The target is an ester cyclase from Rosenbergiella australiborealis, possibly one domain of the full protein, and the binder is a nanobody. The site pairs a helix, including Gln16, Thr19, His20, Val23, Lys24 and Val27, with strands that present Trp35, Met37, Ile48, Phe50, Val82 and Ile87. It is largely greasy, with Lys15, Lys24 and Lys86 adding positive charge. Structures and verdicts alike are computed: each statement about binding rests on a modelled estimate of the interface, not a measurement.

Target sequence: MSYYDASVGKPVVGKQQATHDVVKTFVDAVPDLRWEMTSKPVYNGDTIAFQWRFTGINDGAWAGTPATHKKISFDGVSFIRVAQGKIIYQGDYYDSKKLTDELK

Starting nanobody: QVQLQESGGGLVQAGGSLRLSCAASGTGFVGNTMGWYRQAPGKERELVAGILPPGITLYADSVKGRFTISRDNAKNTVYLQMNSLKPEDTAVYYCAVNVLGLSVDGDSYDYWGQGTQVTVSS

Co-folded model of the target and the binder:
């Protein structure tokens, strides 16, 4: 599995690596996070694309940076490719500057 | 710690329906990825259906159009509606949760339930 997140800016290969390098950072920093679709998904063969909104309160440390206790909200798009019943790629794309500014 | 409790399994005749439920306890992440897997005797555990945090659903080809996965975030519960059941659907069905994850791959799940038996007679 290859996982891309805009906060990293390059793909991370492997499920363990993706979990530790990216997903855990978000979950630790925003324990009450909500991640909700804001569009119907679009399908093209083995690819799924959809818009979403990420919201929550920065009540945990962000990779060693202290929590701000502020509300954060930003929109994005995801691409997911599936092969043989498995997700082989997931890319999460959003304005990383907006995220960085909300964590100040 | 997350604990998973499956329910809704049983014996049903071919063409019938069952609804499986799996309640998860102990979570601060509302958008958990959840899935249903099944294992028939002598076979490897296989994905049946998965639901990602934003609501994206994925299905095995063998169950598309017959099974529907859904979730109730307020109850931390995932459901599997199984329609038009076939003897080939006979298996132990497991629910799984990926608390940190965005993937429905079996290697990504942090917690697994005990399983519930589904038996479809011809």
């Amino acid at each position: 599995m290859s996982y891309y997140d805009a906060s990293v800016g390059k793909p991370v290969v492997g499920k363990q690596q993706a979990t530790h390098d990216v997903v855990k950072t978000f979950v630790d920093a925003v324990p009450d996070l909500r991640w909700e679709m804001t569009s119907k998904p679009v399908y093209n063969g083995d690819t799924i694309a959809f818009q979403w909104r990420f919201t929550g309160i920065n009540d945990g440390a962000w990779a060693g940076t202290p929590a701000t206790h502020k509300k954060i909200s930003f929109d994005g798009v995801s691409f997911i490719r599936v092969a043989q019943g498995k997700i082989i790629y997931q890319g999460d794309y959003y304005d990383s500057k907006k995220l960085t500014d909300e964590l100040k | 710690q997350v604990q998973l409790q499956e329910s809704g399994g049983g014996l049903v005749q071919a063409g019938g329906s069952l609804r499986l439920s799996c309640a998860a306890s102990g979570t601060g992440f509302v958008g958990n990825t959840m899935g249903w897997y099944r294992q028939a005797p002598g076979k490897e555990r296989e994905l049946v259906a998965g639901i990602l945090p934003p609501g994206i659903t994925l299905y095995a080809d063998s169950v598309k159009g017959r099974f529907t996965i859904s979730r109730d975030n307020a109850k931390n519960t995932v459901y599997l509606q199984m329609n038009s059941l076939k003897p080939e659907d006979t298996a132990v069905y497991y629910c799984a949760v990926n608390v940190l994850g965005l993937s429905v791959d079996g290697d990504s799940y942090d917690y697994w339930g005990q399983g519930t038996q589904v038996t479809v007679s011809s």

The starting nanobody is the first parent. Its modelled placement is too uncertain to assign contacts to any residue.

## Mutant 1: P54A

The substitution P54A trims a rigid proline in the binder's CDR2 to a small methyl side chain. What Pro54 touches in the parent is unclear. The mutant underperforms the parent in silico, so Pro54 stays. Its own placement is just as uncertain; the loss of nonpolar surface may contribute.

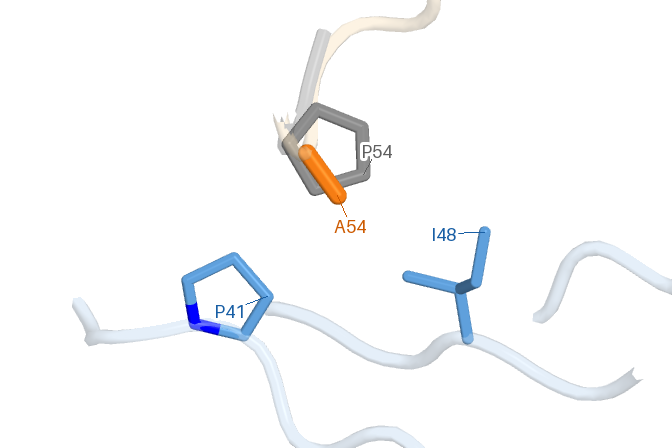
Close-up of P54A, with the old binder laid onto the new pose: old side chain gray, new one orange, and target residues Pro41 and Ile48 blue. These views use one predicted model apiece and draw its polar contacts as dashes; the text goes by what most predictions agree on, which may be fewer bonds.

## Mutant 2: L100V, G101S and S108A

Three CDR3 substitutions arrive together: L100V shortens a greasy side chain, G101S adds a small hydroxyl and S108A removes one. None of the old residues has a dependable contact. The trio is predicted to be neutral, and the parent is kept. All three changes are small, which may be why little shifts, but the uncertain pose cannot confirm it.

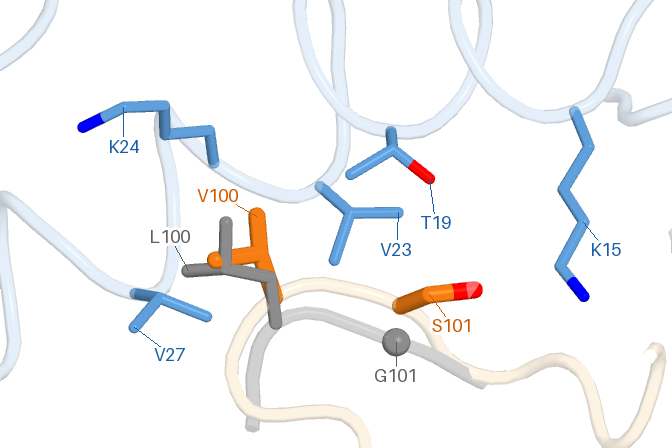
Close-up of L100V and G101S, with target residues Lys15, Thr19, Val23, Lys24 and Val27.

## Mutant 3: L58I, L102P and D107Q

L58I reshapes a CDR2 side chain, while L102P and D107Q alter CDR3, the first adding a proline and the second removing a negative charge. The parent's contacts at all three positions are unresolved. This combination is a poorer predicted binder and is set aside. No contacts emerge to explain it, and the three effects cannot be separated.

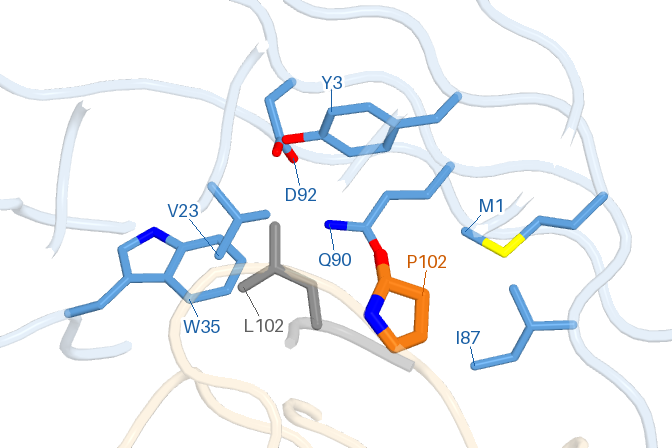
Close-up of L102P, with target residues Met1, Tyr3, Val23, Trp35, Ile87, Gln90 and Asp92.

## Mutant 4: P53F and G101S

P53F puts an aromatic ring in CDR2, and G101S returns in CDR3. Neither old residue can be assigned a partner. In silico the pair performs about level with the parent, which remains in place. The new ring gains no dependable contact either, so the model offers no reason to prefer it.

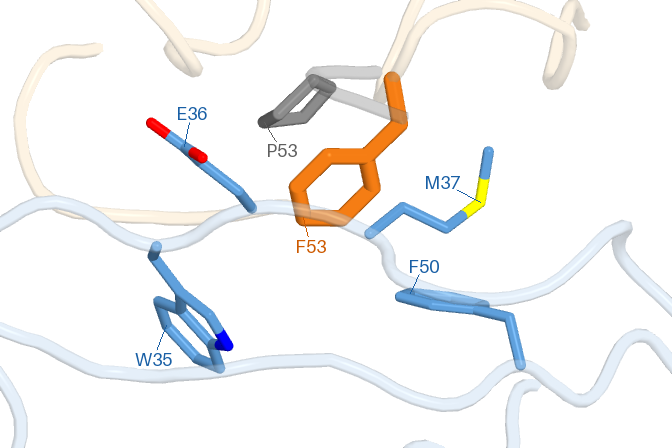
Close-up of P53F, with the old binder laid onto the new pose and target residues Trp35, Glu36, Met37 and Phe50.

## Mutant 5: L102F and V104L

Both substitutions enlarge greasy CDR3 side chains: L102F adds a ring, V104L a little length. The parent's pose does not show what either old residue meets. Together they are predicted to be tolerated, with no real gain, and are not carried forward. The placement stays uncertain, so the contacts explain nothing here.

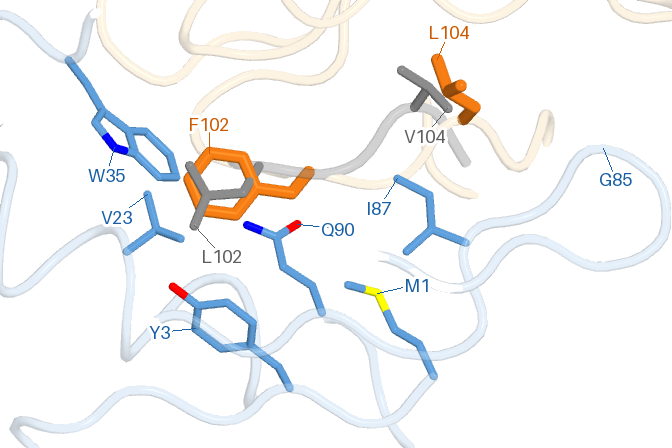
Close-up of L102F and V104L, with target residues Met1, Tyr3, Val23, Trp35, Gly85, Ile87 and Gln90.

## Mutant 6: G31W

Gly31 sits in CDR1 and has no side chain to offer; its surroundings in the parent are unresolved. G31W gives this position the largest aromatic side chain. The mutant is expected to be a stronger binder than the parent and replaces it. The pose is now clear enough to read: Trp31 lies against the target's Val23, Val27, Leu33 and Trp35. A broad nonpolar surface plausibly suits that greasy patch.

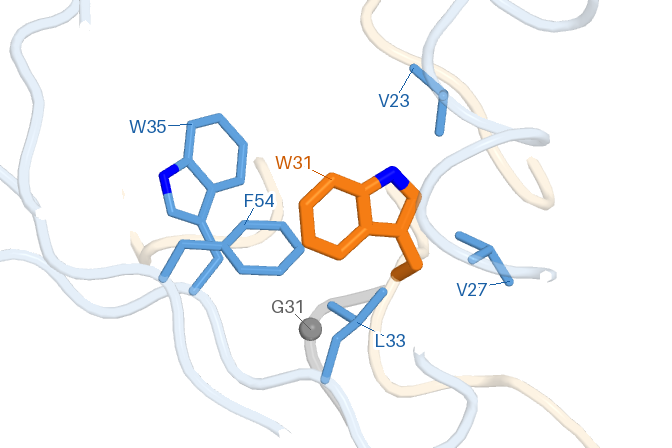
Close-up of G31W, with target residues Val23, Val27, Leu33, Trp35 and Phe54.

## Mutant 7: L58Y

In the new parent, Leu58 of CDR2 only grazes the target's Ile48 and Val82. L58Y swaps it for a larger side chain with a hydroxyl. The substitution is predicted to be deleterious, and Leu58 is retained. The mutant's pose is no longer dependable; a polar group may sit poorly beside these nonpolar residues.

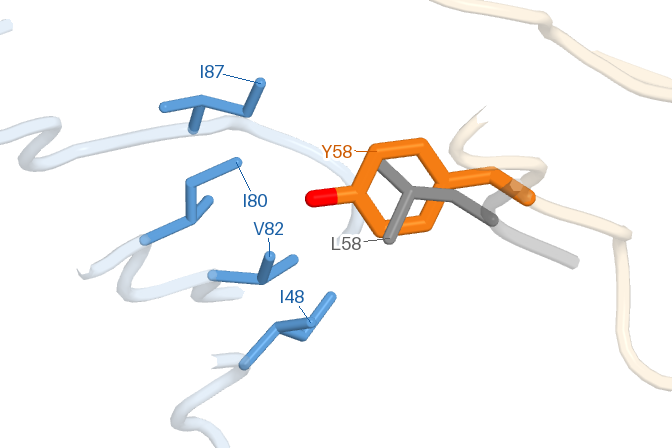
Close-up of L58Y, with target residues Ile48, Ile80, Val82 and Ile87.

## Mutant 8: L58V and S108Q

L58V shortens the CDR2 side chain that grazes Ile48 and Val82. S108Q lengthens a CDR3 residue whose backbone hydrogen-bonds to the target's Lys15. The double mutant is a far poorer predicted binder, so neither change is kept. Confidence in the placement is lost, and the damage cannot be divided between the two; a shorter residue 58 would offer less greasy surface.

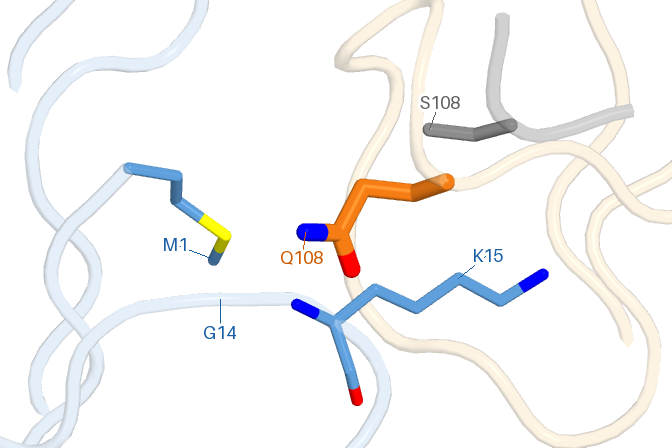
Close-up of S108Q, with target residues Met1, Gly14 and Lys15.

## Mutant 9: G55Y

Gly55, in CDR2, makes slight contact with the target's Met37. G55Y places a bulky aromatic side chain there. The mutant is expected to be a weaker binder, and the glycine stays. No reliable contact replaces the old one, perhaps because the position has little room for bulk.

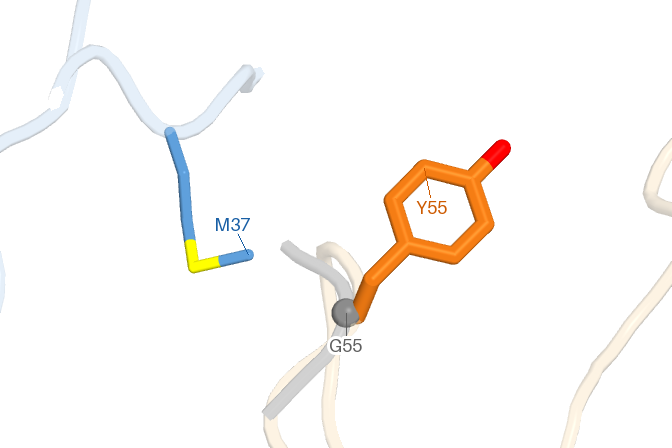
Close-up of G55Y, with target residue Met37.

## Mutant 10: G55K

The same glycine, still just skimming Met37, now becomes a long, positively charged lysine. G55K is predicted to be neutral, and the parent carries on. Lys55 touches Met37 as lightly as Gly55 does. Elsewhere, the binder's Leu100 gains packing on the target's Lys24 while Ile56 loses Met37, a trade that may explain the even result.

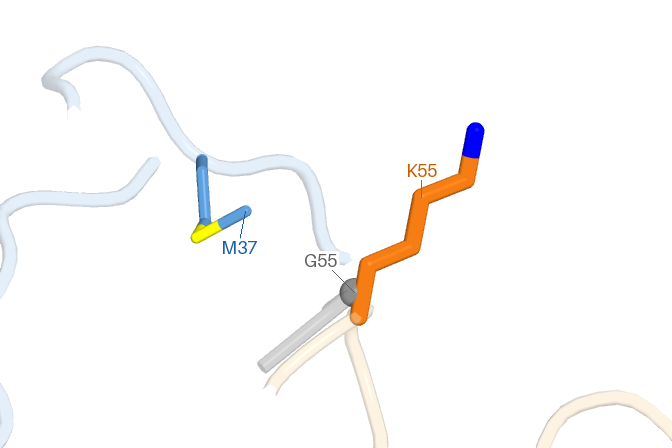
Close-up of G55K, with target residue Met37.

## Mutant 11: N98S and V104L

In CDR3, Asn98 hydrogen-bonds to the target's Lys15, and Val104 lightly touches Gly85. N98S shortens the first; V104L, seen earlier beside L102F, extends the second. The pair outperforms the parent in silico and becomes the new one. Ser98 keeps the hydrogen bond to Lys15, while Leu104 now packs against Ile87. The added greasy contact is a likely contributor, though the substitutions are not tested apart.

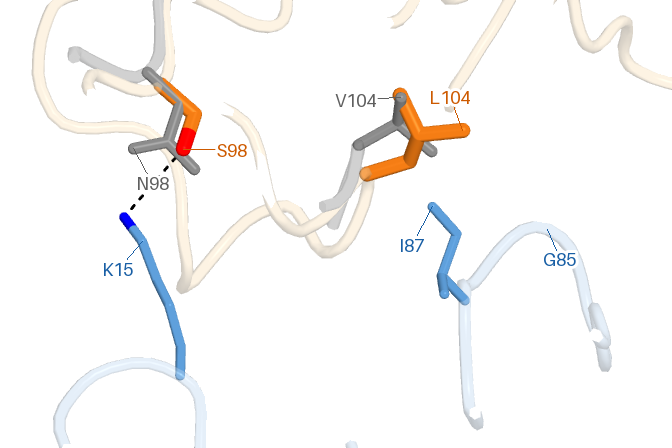
Close-up of V104L and N98S, with target residues Lys15, Gly85 and Ile87.

## Mutant 12: V99D, S108D and Y109L

These three CDR3 substitutions bring two negative charges and remove a ring. In the parent, Val99 has no steady partner, Ser108 packs on Lys15 and hydrogen-bonds to it through its backbone, and Tyr109 brushes Lys15. The trio is predicted to be advantageous and is carried forward. Asp99 lightly meets Lys15 and Thr19, Asp108 keeps both of Ser108's contacts, and Leu109 has no steady one; the backbone of Thr57 in CDR2 also gains a hydrogen bond to Tyr43. Negative charge near Lys15 is a plausible benefit, but credit is shared.

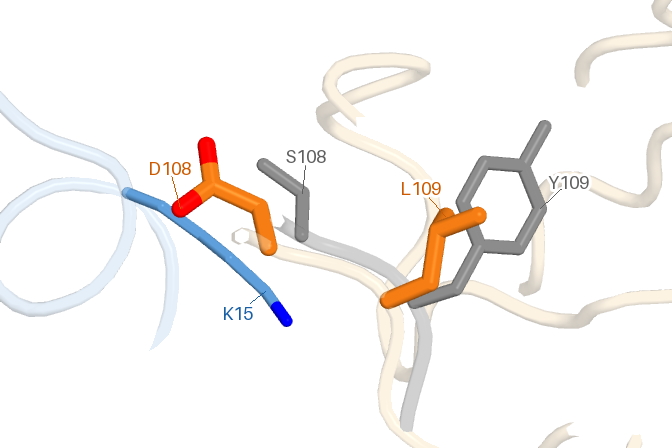
Close-up of S108D and Y109L, with target residue Lys15.

## Mutant 13: W31F and P54W

W31F shrinks the CDR1 aromatic that covers Val23, Val27, Leu33 and Trp35. P54W enlarges the CDR2 proline, which now packs on Trp35, Glu36, Met37 and Phe50. Together they make a poorer predicted binder, and the parent holds. Phe31 keeps only Val23 and Trp35; Trp54 gains Gln90 but gives up Glu36 and Met37. Pro53's packing on Trp35 and Thr57's hydrogen bond also disappear. The smaller ring's reduced coverage may contribute.

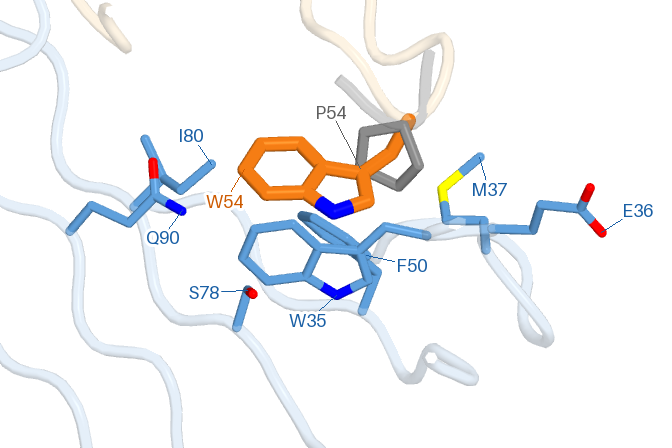
Close-up of P54W, with target residues Trp35, Glu36, Met37, Phe50, Ser78, Ile80 and Gln90.

## Mutant 14: P54M and L100F

P54M replaces the same proline with a flexible side chain, and L100F puts a ring where CDR3's Leu100 packs on Thr19, Val23, Lys24 and Val27. The double mutant underperforms in silico and is dropped. Met54 retains only Trp35 and Phe50, while Phe100 exchanges Thr19 for His20. Contacts from Thr57 to Tyr43, Leu102 to Ala18 and the Asp108 backbone to Lys15 also vanish. This wider loss fits the result without singling out either substitution.

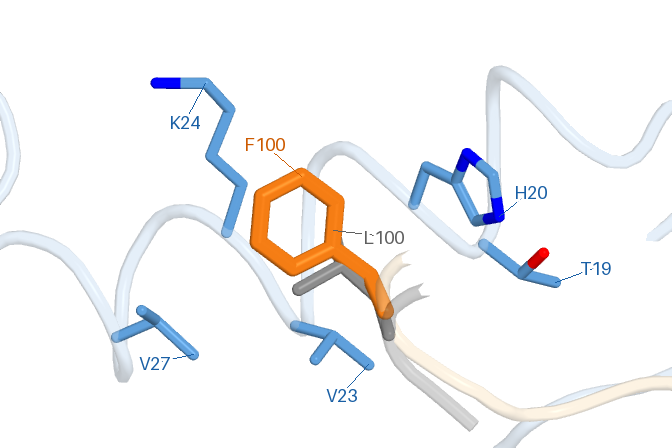
Close-up of L100F, with target residues Thr19, His20, Val23, Lys24 and Val27.

## Mutant 15: D108S

D108S reverses one part of the earlier CDR3 trio. Asp108 packs on the target's Lys15 and hydrogen-bonds to it through its backbone. Alone, the reversal is predicted to be damaging, so Asp108 remains. Ser108 merely brushes Lys15, and the binder's Asp110 loses its salt bridge with that lysine. Losing a negative charge beside a positive one is a reasonable explanation.

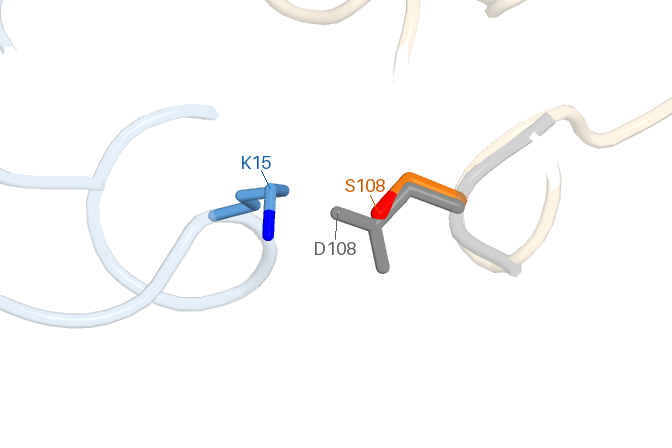
Close-up of D108S, with target residue Lys15.

## Mutant 16: I56Y

Ile56 in CDR2 packs on the target's Met37, Pro41, Ile48 and Phe50. I56Y replaces it with a larger aromatic side chain. The mutant is a better predicted binder and becomes the parent. Tyr56 keeps Ile48 and Phe50 and adds Ile80, though Leu102 loses Ala18 and Asp105 loses Lys86. The ring's aromatic surface may suit this nonpolar strand region, outweighing those losses.

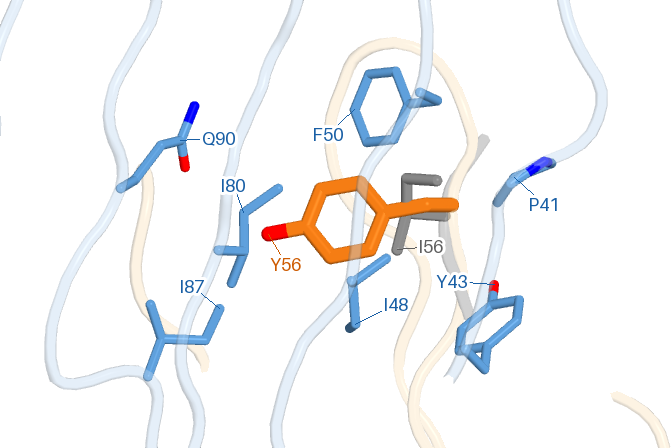
Close-up of I56Y, with target residues Pro41, Tyr43, Ile48, Phe50, Ile80, Ile87 and Gln90.

## Mutant 17: L58Y and G101I

Leu58 now packs firmly on Ile48, Val82 and Ile87, while CDR3's Gly101 lightly touches Gln16. L58Y revisits the first; G101I adds a branched, greasy side chain at the second. The pair is expected to be a much weaker binder, and the parent is unchanged. Neither new residue has a trustworthy placement, so the contacts cannot apportion the loss.

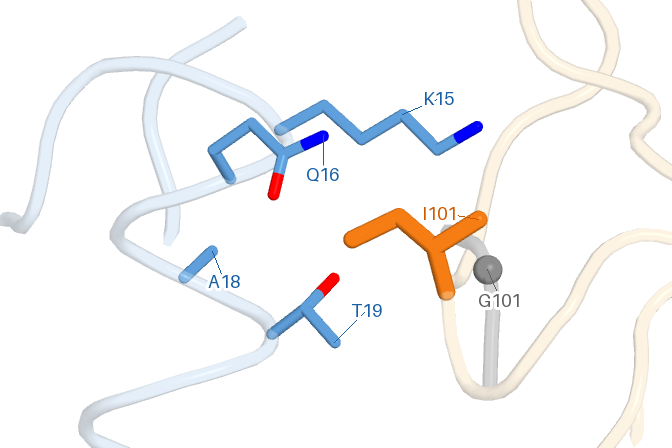
Close-up of G101I, with target residues Lys15, Gln16, Ala18 and Thr19.

## Mutant 18: L58Y

L58Y is now made alone, again replacing the leucine that packs on Ile48, Val82 and Ile87. It is predicted to be deleterious, though less severely than the preceding pair, and Leu58 stays. Tyr58 holds only Val82; a regained contact between Asp105 and Lys86 does not compensate. The tyrosine's polar hydroxyl may again be a poor match for this greasy pocket.

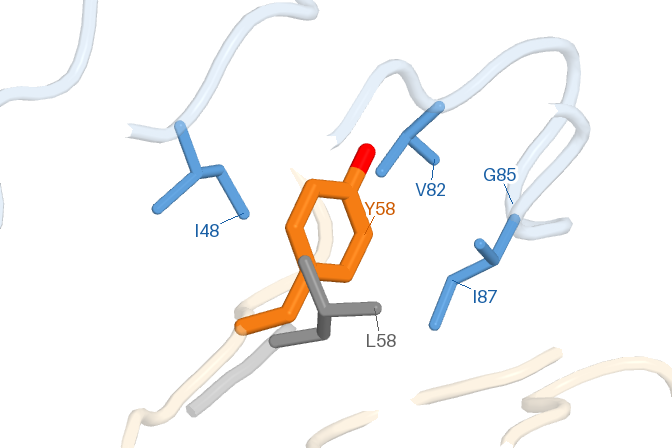
Close-up of L58Y, with target residues Ile48, Val82, Gly85 and Ile87.

## The design that stands

The overall best is the I56Y mutant, which carries G31W, N98S, V104L, V99D, S108D, Y109L and I56Y. It is predicted to be a far stronger binder than the starting nanobody, with a moderately confident interface.

Final nanobody: QVQLQESGGGLVQAGGSLRLSCAASGTGFVWNTMGWYRQAPGKERELVAGILPPGYTLYADSVKGRFTISRDNAKNTVYLQMNSLKPEDTAVYYCAVSDLGLSLDGDDLDYWGQGTQVTVSS

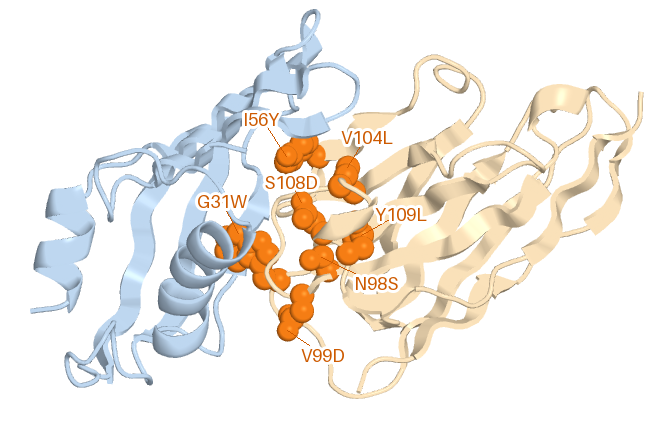
The whole final complex, with the target pale blue, the binder pale orange and the side chains that differ from the start shown as orange spheres.

## What this target wants from a binder

The predictions favor a broad greasy surface with negative charge at its edges. At position 31, tryptophan covers Val23, Val27 and Trp35; it improves on glycine, while phenylalanine is tested only alongside P54W. In CDR2, proline at 54 packs on Trp35, Glu36, Met37 and Phe50. Alanine there is predicted to be worse on its own; tryptophan and methionine fare worse only in pairs. Tyrosine at 56 suits Ile48, Phe50 and Ile80.

Position 58 calls for a greasy side chain of leucine's size. Tyrosine alone is unfavorable in two different parents, and the isoleucine and valine combinations also do worse. Glycine at 55 is best spared a bulky ring, though lysine is tolerated.

In CDR3, leucine at 100 packs along the helix at His20, Val23, Lys24 and Val27, and leucine at 102 meets Met1, Tyr3, Val23 and Gln90. Aspartate at 108 has the clearest support among the charged residues, because returning it to serine alone weakens the prediction. In the final model its backbone hydrogen-bonds to Gln16 rather than Lys15, so the exact contact remains uncertain. Asp105 forms a salt bridge with Lys86, another sign that negative charge suits this edge. The individual value of Ser98, Asp99, Leu104 and Leu109 stays open, since each joins the design in company.